# A Nanobody on the Helical Face of a Putative Isochorismatase

The surface this nanobody covered, on a bacterial putative isochorismatase, was mostly helical and rich in alanine. Small side chains made a shallow hydrophobic patch, with charged residues around its edge. Nothing here was tested at the bench: the structures and all effects on binding were computed.

Target sequence: MPETLEMPEGGFLGELTELRARFARSGMVRRIGWGERPAVVVVDLIRGFTDPACPLGGELGEVVEATGALLVAARAAGVPVFWAMVRYRPDMGDAGVWPAKIPAQRLLVEGGPWVELDERLDARPQDDRVVKKHASAFLGTDLDVRLRRLGVDTVLVAGATTSGCVRASVVDACGLGFRPIVVREAVGDRAPLVHEVSLFDLDAKYADVEDLATVVARLAGEPR

Starting nanobody: EVQLLESGGGEVQPGGSLRLSCAASGFTGRIIIQSWYRQAPGKQREWVSTIVPRYSPAYAESVKGRFTISRDNAKNTLYLQMSSLRAEDTAVYYCARIIREVIGGVRYEYAVWGQGTLVTVKP

In silico complex, binder last:
Amino acid sequence: MPETLEMPEGGFLGELTELRARFARSGMVRRIGWGERPAVVVVDLIRGFTDPACPLGGELGEVVEATGALLVAARAAGVPVFWAMVRYRPDMGDAGVWPAKIPAQRLLVEGGPWVELDERLDARPQDDRVVKKHASAFLGTDLDVRLRRLGVDTVLVAGATTSGCVRASVVDACGLGFRPIVVREAVGDRAPLVHEVSLFDLDAKYADVEDLATVVARLAGEPR
Amino acid sequence: EVQLLESGGGEVQPGGSLRLSCAASGFTGRIIIQSWYRQAPGKQREWVSTIVPRYSPAYAESVKGRFTISRDNAKNTLYLQMSSLRAEDTAVYYCARIIREVIGGVRYEYAVWGQGTLVTVKP
Repeated sequence: MPETLEMPEGGFLGELTELRARFARSGMVRRIGWGERPAVVVVDLIRGFTDPACPLGGELGEVVEATGALLVAARAAGVPVFWAMVRYRPDMGDAGVWPAKIPAQRLLVEGGPWVELDERLDARPQDDRVVKKHASAFLGTDLDVRLRRLGVDTVLVAGATTSGCVRASVVDACGLGFRPIVVREAVGDRAPLVHEVSLFDLDAKYADVEDLATVVARLAGEPR
Repeated sequence: EVQLLESGGGEVQPGGSLRLSCAASGFTGRIIIQSWYRQAPGKQREWVSTIVPRYSPAYAESVKGRFTISRDNAKNTLYLQMSSLRAEDTAVYYCARIIREVIGGVRYEYAVWGQGTLVTVKP
């Protein structure tokens, strides 16, 4: 079972609040805002990360549930859904150097159980699926081309982990000219401290972090 | 046949209170997301509040602290408690729900809207 670190008592979240105020005075923390055509990008909600039986896994049931609620709103609004999933060839020839850093990633091979989407998610045949080899959903994939073909300017990001593949994907989305919106309850990590710091940093520099209910309300209120 | 019916609108003095209700009938699907919107004369419809089960409600900045969304699952009814009402709150208020139904083994998600209830806050 993956270990979960406790959030520090007292003033840690207060320290982030004060730091955010300092960053705002320096001209950071501004809102990117939504554009006109959103898509949902779900990063690595595969069994290898959501099943505690996997060495890479954690207790991400609440992240999966929140992602489910996001998808309900997205589908009702006709908003497209993209699944980014890390998966390697059995010979690991396409994995690059990352398994040297994290050897357990060798478990994420084609045909194995760990690369399948979490079965609690309601993935549909019409959804787009992108296989990735790196942390970012954009690096070495055609995800950006697929999104641009649909005229997408806004990416609603869900997935795991907040500090890892989610962060890398958000940074790349921003750099590629998309407006990234991180759905707070629909992203997660193995440790609360790492998760909160990553959300803070993403919100300050690359994306807007928004609550699930706000994102869902925005999707429901967007006439087509 | 799914229908939403808003009630509880009317005239009120500034600073007054009203409670809007949205009763649902004919639902065979699962209700996931419930919201209130409003549309003032000559303006675009604007979001007011949303409730998602198990999550804290969300509110538009203009109504925070004055409006409270709630639900009664036994009565299949959504509420909006409005207090400290102002002239700019005058609008037709609509409820909306996003539901999921299974039809022929296929899952569908779609929004259902009510017909609206008028709230008038006197100048």

Numbering ran sequentially along each chain, not by an antibody scheme.

At the start, the binder's CDR1 lay over target V72, A73 and V216, while CDR2 reached E65, A66, L212 and A213. CDR3 crossed target A76 toward the loop bearing D122 and R124, and the framework rested against target A217 and A220. Each variant was built on the current lead, the best design up to that point, and compared with it.

## The central patch and its charged edges

We begin in CDR1 with I32→M, whose predicted outcome for engagement of the target was a large improvement. Both side chains lay against target V72, and binder I33 lost its contact with target A73, so the contacts alone did not explain the gain. Perhaps flexible, unbranched methionine settled more comfortably against the valine. This variant became the current lead.

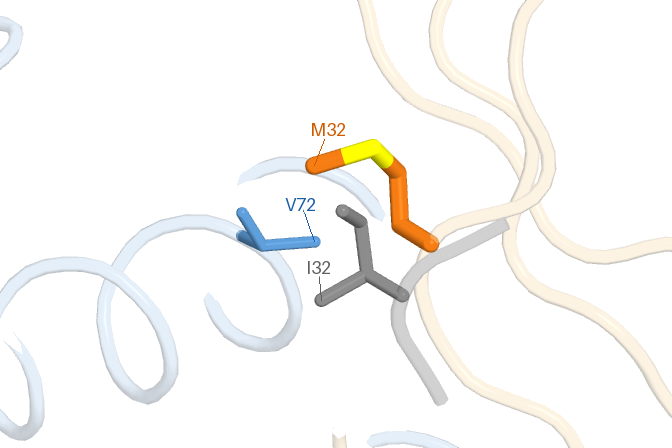
I32→M beside target V72, with the old side chain gray, the new one orange and target residues blue. Throughout, dashed lines are the polar contacts of just the one model drawn; the text counts only contacts that most of the models share.

According to the prediction, E109→D in CDR3 made the binder far worse at holding the target. The glutamate had stretched along target R75 and A76 to form a salt bridge with R124, despite the nearby negative charge of D122. With aspartate, the binder could not be placed reliably. The charge was unchanged, so the shorter reach was the likely problem.

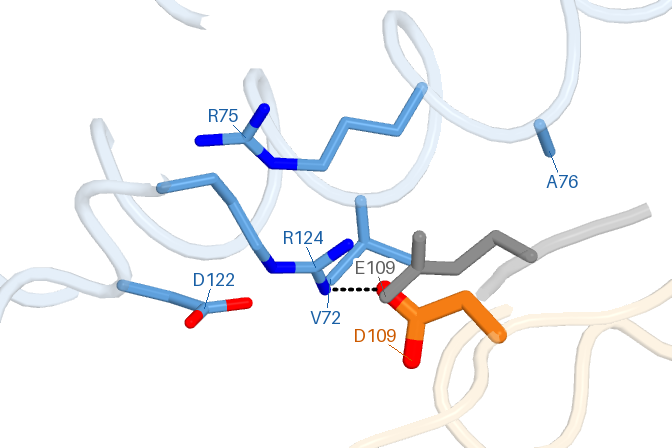
E109→D with target V72, R75, A76, D122 and R124.

With R107→K, also in CDR3, binding was expected to stay about level with the current lead. Lysine kept the salt bridge to target D122 and the backbone hydrogen bond to target R124. It also avoided arginine's close approach to the positive charge of R124, but with no clear benefit, and the lead stayed as it was.

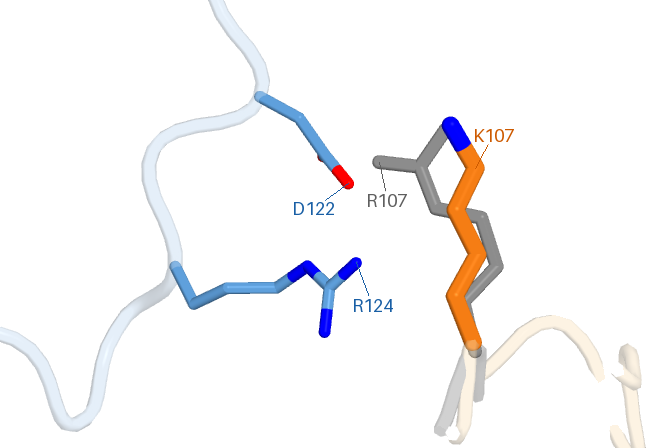
R107→K beside target D122 and R124.

Over in CDR2, the computed outcome of R54→N was essentially no change. Arginine had rested against target E65 and formed a salt bridge with it; asparagine stayed in contact and offered a hydrogen bond. A neutral polar partner apparently served this glutamate about as well. The lead kept R54.

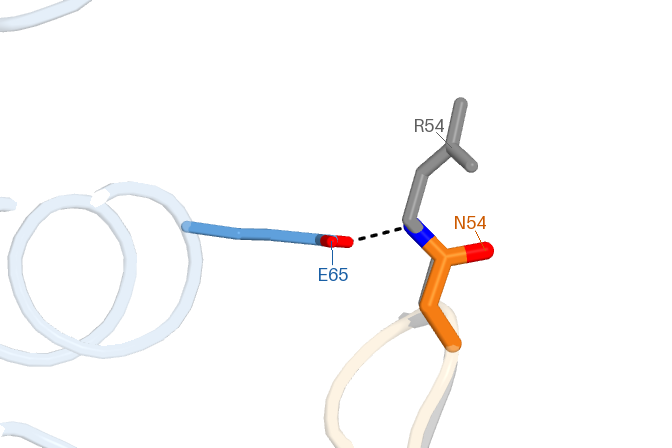
R54→N beside target E65.

Back in CDR3, R107→H was predicted to make the binder worse at holding the target. Histidine lay against target R124 and kept the backbone hydrogen bond, and binder I33 regained target A73. But the salt bridge to target D122 became a hydrogen bond. Since histidine is mostly neutral and lysine had been tolerated, positive charge seemed to matter here.

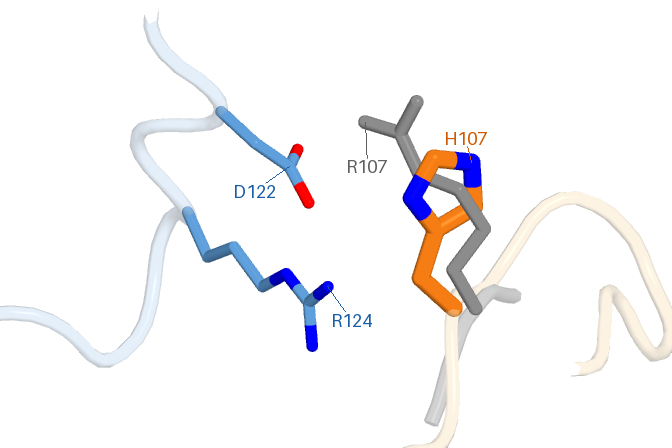
R107→H beside target D122 and R124.

When R107→K was paired with A111→Q, binding was expected to increase. Lysine behaved as before. Binder A111 had only grazed target A76 and R224, whereas the longer glutamine reached across from CDR3 to lie against target A220. Because lysine alone had changed little in the same background, glutamine probably supplied the gain. Both edits were carried forward.

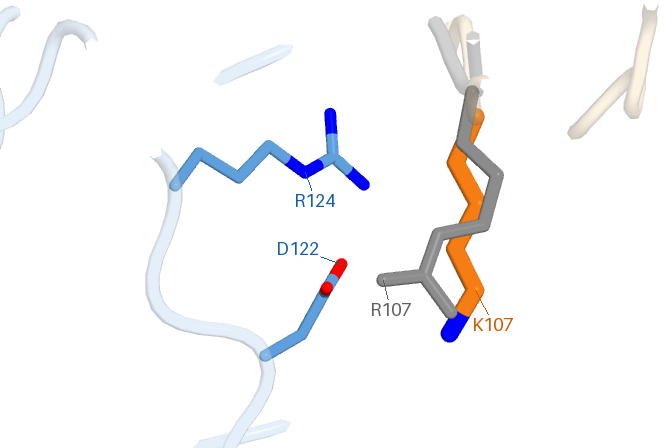
R107→K, one edit of the pair, with target D122 and R124.

## Around target V72 and the neighbouring loop

The predicted outcome of M32→L in CDR1 was a loss. Leucine still touched target V72, as methionine had, so the contacts gave no explanation. Both branched residues, isoleucine and leucine, had now ranked below methionine, which suggested that shape mattered beyond hydrophobicity.

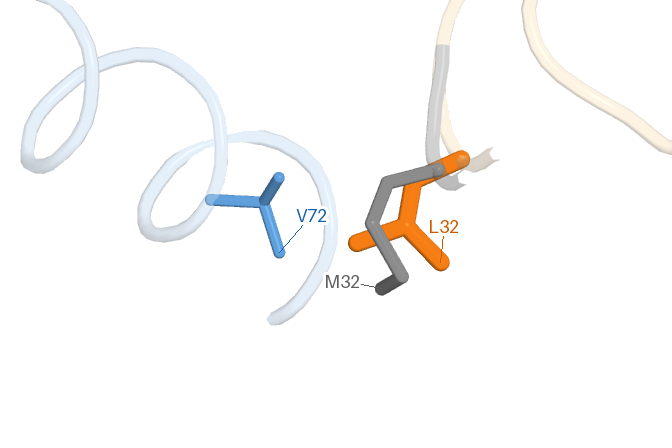
M32→L beside target V72.

Next door, I33→V left the modelled binder no better or worse at holding the target. Isoleucine had spanned target V72 and V216, while valine, a carbon smaller, kept only V216. The extra reach seemed dispensable, perhaps because binder M32 also covered target V72. The lead retained I33.

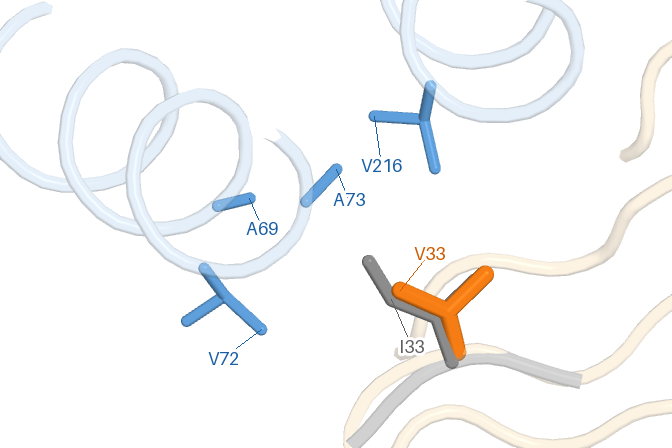
I33→V among target A69, V72, A73 and V216.

With E109→L in CDR3, binding was expected to fall far below that of the current lead. Glutamate had laid its stem on target V72, R75 and A76 and paired its tip with R124. Leucine could offer a hydrophobic stem but no charge, and no dependable binding arrangement emerged. Together with the aspartate result, this suggested a need for both length and negative charge.

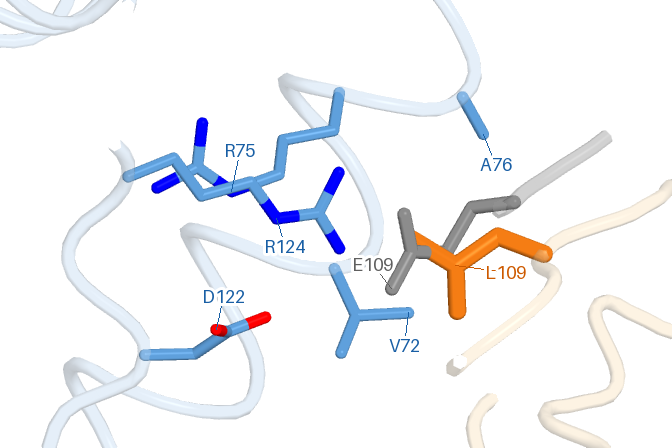
E109→L with target V72, R75, A76, D122 and R124.

For R100→Y together with Y110→N, both in CDR3, the computed outcome was a loss. Binder R100 had formed a salt bridge with target D122, but tyrosine only skimmed D122 and R124. Binder Y110 had brushed target A76, and asparagine found no lasting partner.

Elsewhere, binder Y37 lost its hydrogen bond to the backbone of target A217, and binder W113 left target G221. Binder K107 traded its backbone hydrogen bond to target R124 for simple contact, while binder I33 picked up target A73. The missing salt bridge was a plausible cause, though neither edit was tried alone.

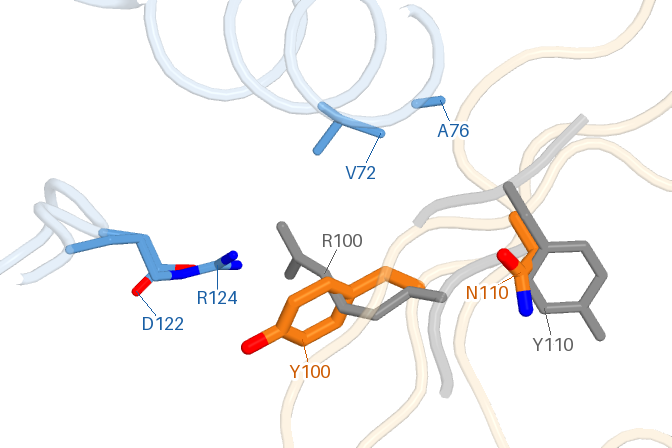
R100→Y and Y110→N with target V72, A76, D122 and R124.

## The helices beneath CDR2 and CDR1

According to the prediction, T50→Y in CDR2 made the binder far worse at holding the target. Threonine had sat just within reach of target A213, V216 and A217. With tyrosine, the binder's position became uncertain, probably because a rigid ring could not fit so near the helix.

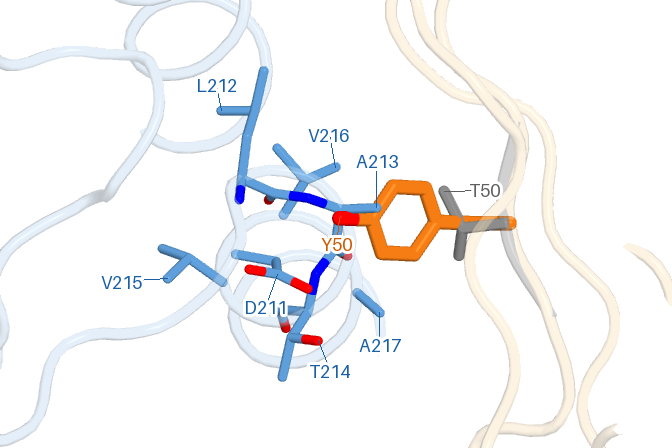
T50→Y laid onto the earlier design's pose, beside target residues D211 through A217.

Once R54→H in CDR2 was combined with I98→V in CDR3, binding was expected to decrease. Histidine gave up the salt bridge to target E65 and scarcely reached it, while valine kept target A76 but lost A73. Binder I33 took up that alanine, and binder W113 lost target G221. Either shortened side chain could have been responsible, although the asparagine variant had suggested that the salt bridge itself was replaceable.

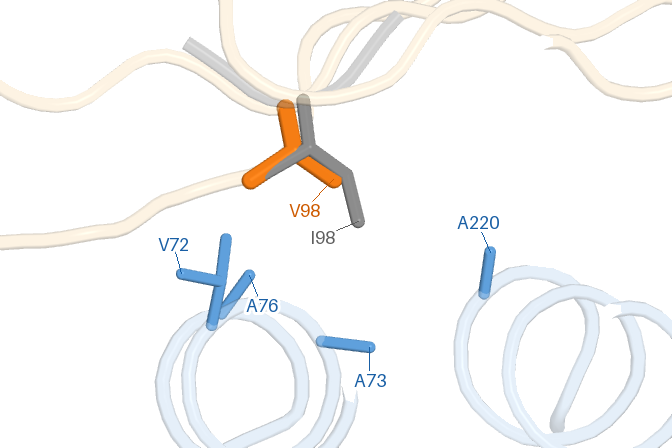
I98→V, one edit of the pair, with target V72, A73, A76 and A220.

The predicted outcome of V52→P in CDR2 was a large loss. Valine had lightly touched target A69, L212 and V216; proline brushed only A69, and the binder shifted. Binder W47 gained target A213, but binder R54 let go of target E65, and binder Y55 lost its hydrogen bond to the backbone of target A66. Proline's constrained backbone may have distorted the loop.

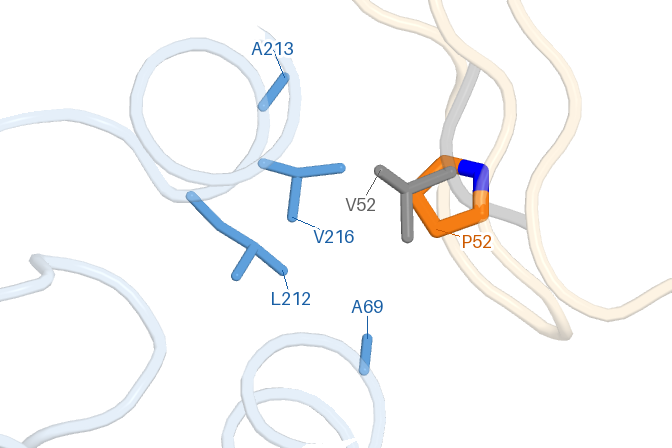
V52→P among target A69, L212, A213 and V216.

Further along CDR2, Y55→V was predicted to leave the binder's hold about the same. Tyrosine had contacted target A66, E185 and L212 and hydrogen-bonded to the A66 backbone, whereas valine made no persistent contact. Binder Y37 and W113 lost contacts too, while binder W47 and K107 settled against target A213 and R124, respectively. The contacts did not explain why so much could go at so little cost. The lead kept Y55.

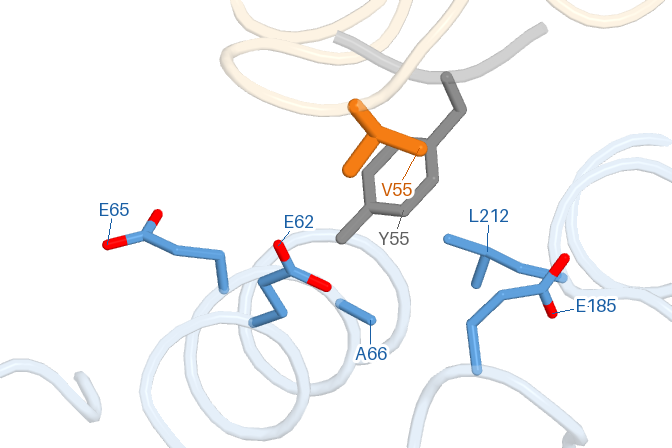
Y55→V with target E62, E65, A66, E185 and L212.

With V52→I, binding was expected to increase relative to the current lead. Where valine had made only glancing contact, isoleucine nestled against target L212, A213 and V216, although binder Y55 lost target E185. The added carbon appeared to fill a small hydrophobic gap while preserving valine's branching. This edit was carried forward.

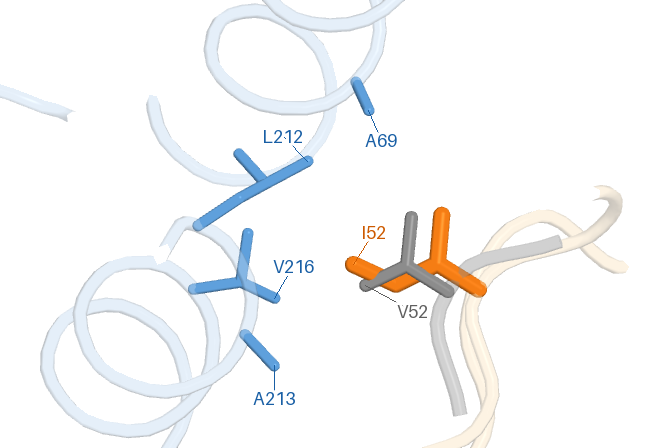
V52→I among target A69, L212, A213 and V216.

The computed outcome of T50→M was little or no change. Threonine had only grazed target A217, while methionine lay along A213, V216 and A217. Binder W47 and I98 gained contacts as well, but binder I52 lost target A213 and V216. The neighbouring side chains seemed to compete for the same surface, and the lead kept T50.

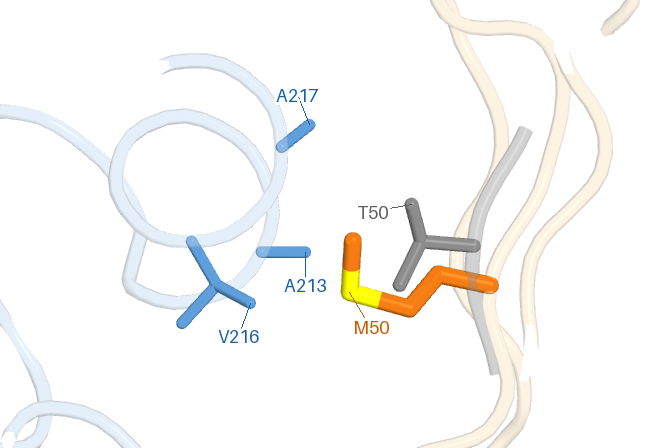
T50→M beside target A213, V216 and A217.

In CDR1, M32→W was predicted to make the binder far worse at holding the target. Methionine's contact with target V72 disappeared, and tryptophan found no stable replacement. Binder Y55 and A58 gained contacts, but binder Y37, R54 and W113 no longer lay against target A217, E65 and G221, respectively. The bulky ring probably could not be accommodated and unsettled the wider interface.

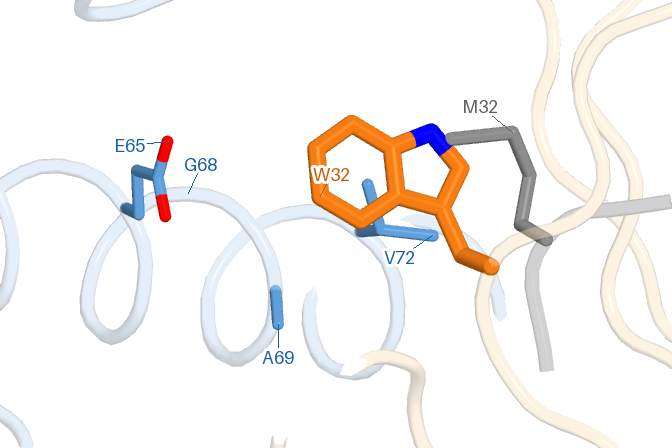
M32→W with target E65, G68, A69 and V72.

## The whole interface

The best design overall carried I32→M, V52→I, R107→K and A111→Q. Its predicted binding was far better than that of the starting nanobody, and its interface was modelled with confidence.

Final nanobody: EVQLLESGGGEVQPGGSLRLSCAASGFTGRIMIQSWYRQAPGKQREWVSTIIPRYSPAYAESVKGRFTISRDNAKNTLYLQMSSLRAEDTAVYYCARIIREVIGGVKYEYQVWGQGTLVTVKP

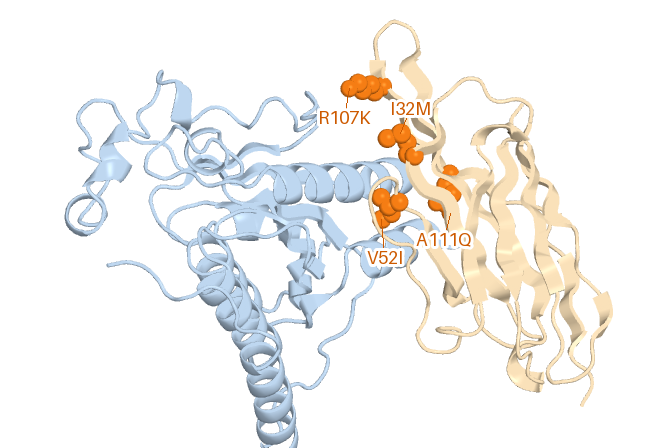
The final complex, with the target pale blue, the binder pale orange and side chains that differ from the start as orange spheres.

So what did this target want? On its helices, the predictions favored medium-sized hydrophobic side chains: binder M32 against target V72, and binder I52 against target L212, A213 and V216, with binder I33 and I98 alongside. Binder Q111 lay against target A220 and hydrogen-bonded to its backbone, near the framework contacts of Y37, W47 and W113.

At the charged loop, they favored a full-length glutamate at binder position 109 for target R124, and lysine or arginine at 107 for target D122, probably supported by binder R100. There was more latitude at binder positions 33, 50, 54 and 55, where valine, methionine, asparagine and valine, respectively, were each tolerated alone.

The choices to avoid, by these predictions, were large rings at binder positions 32 and 50, branched side chains at 32, proline at 52, histidine at 107, and a shorter or uncharged residue at 109.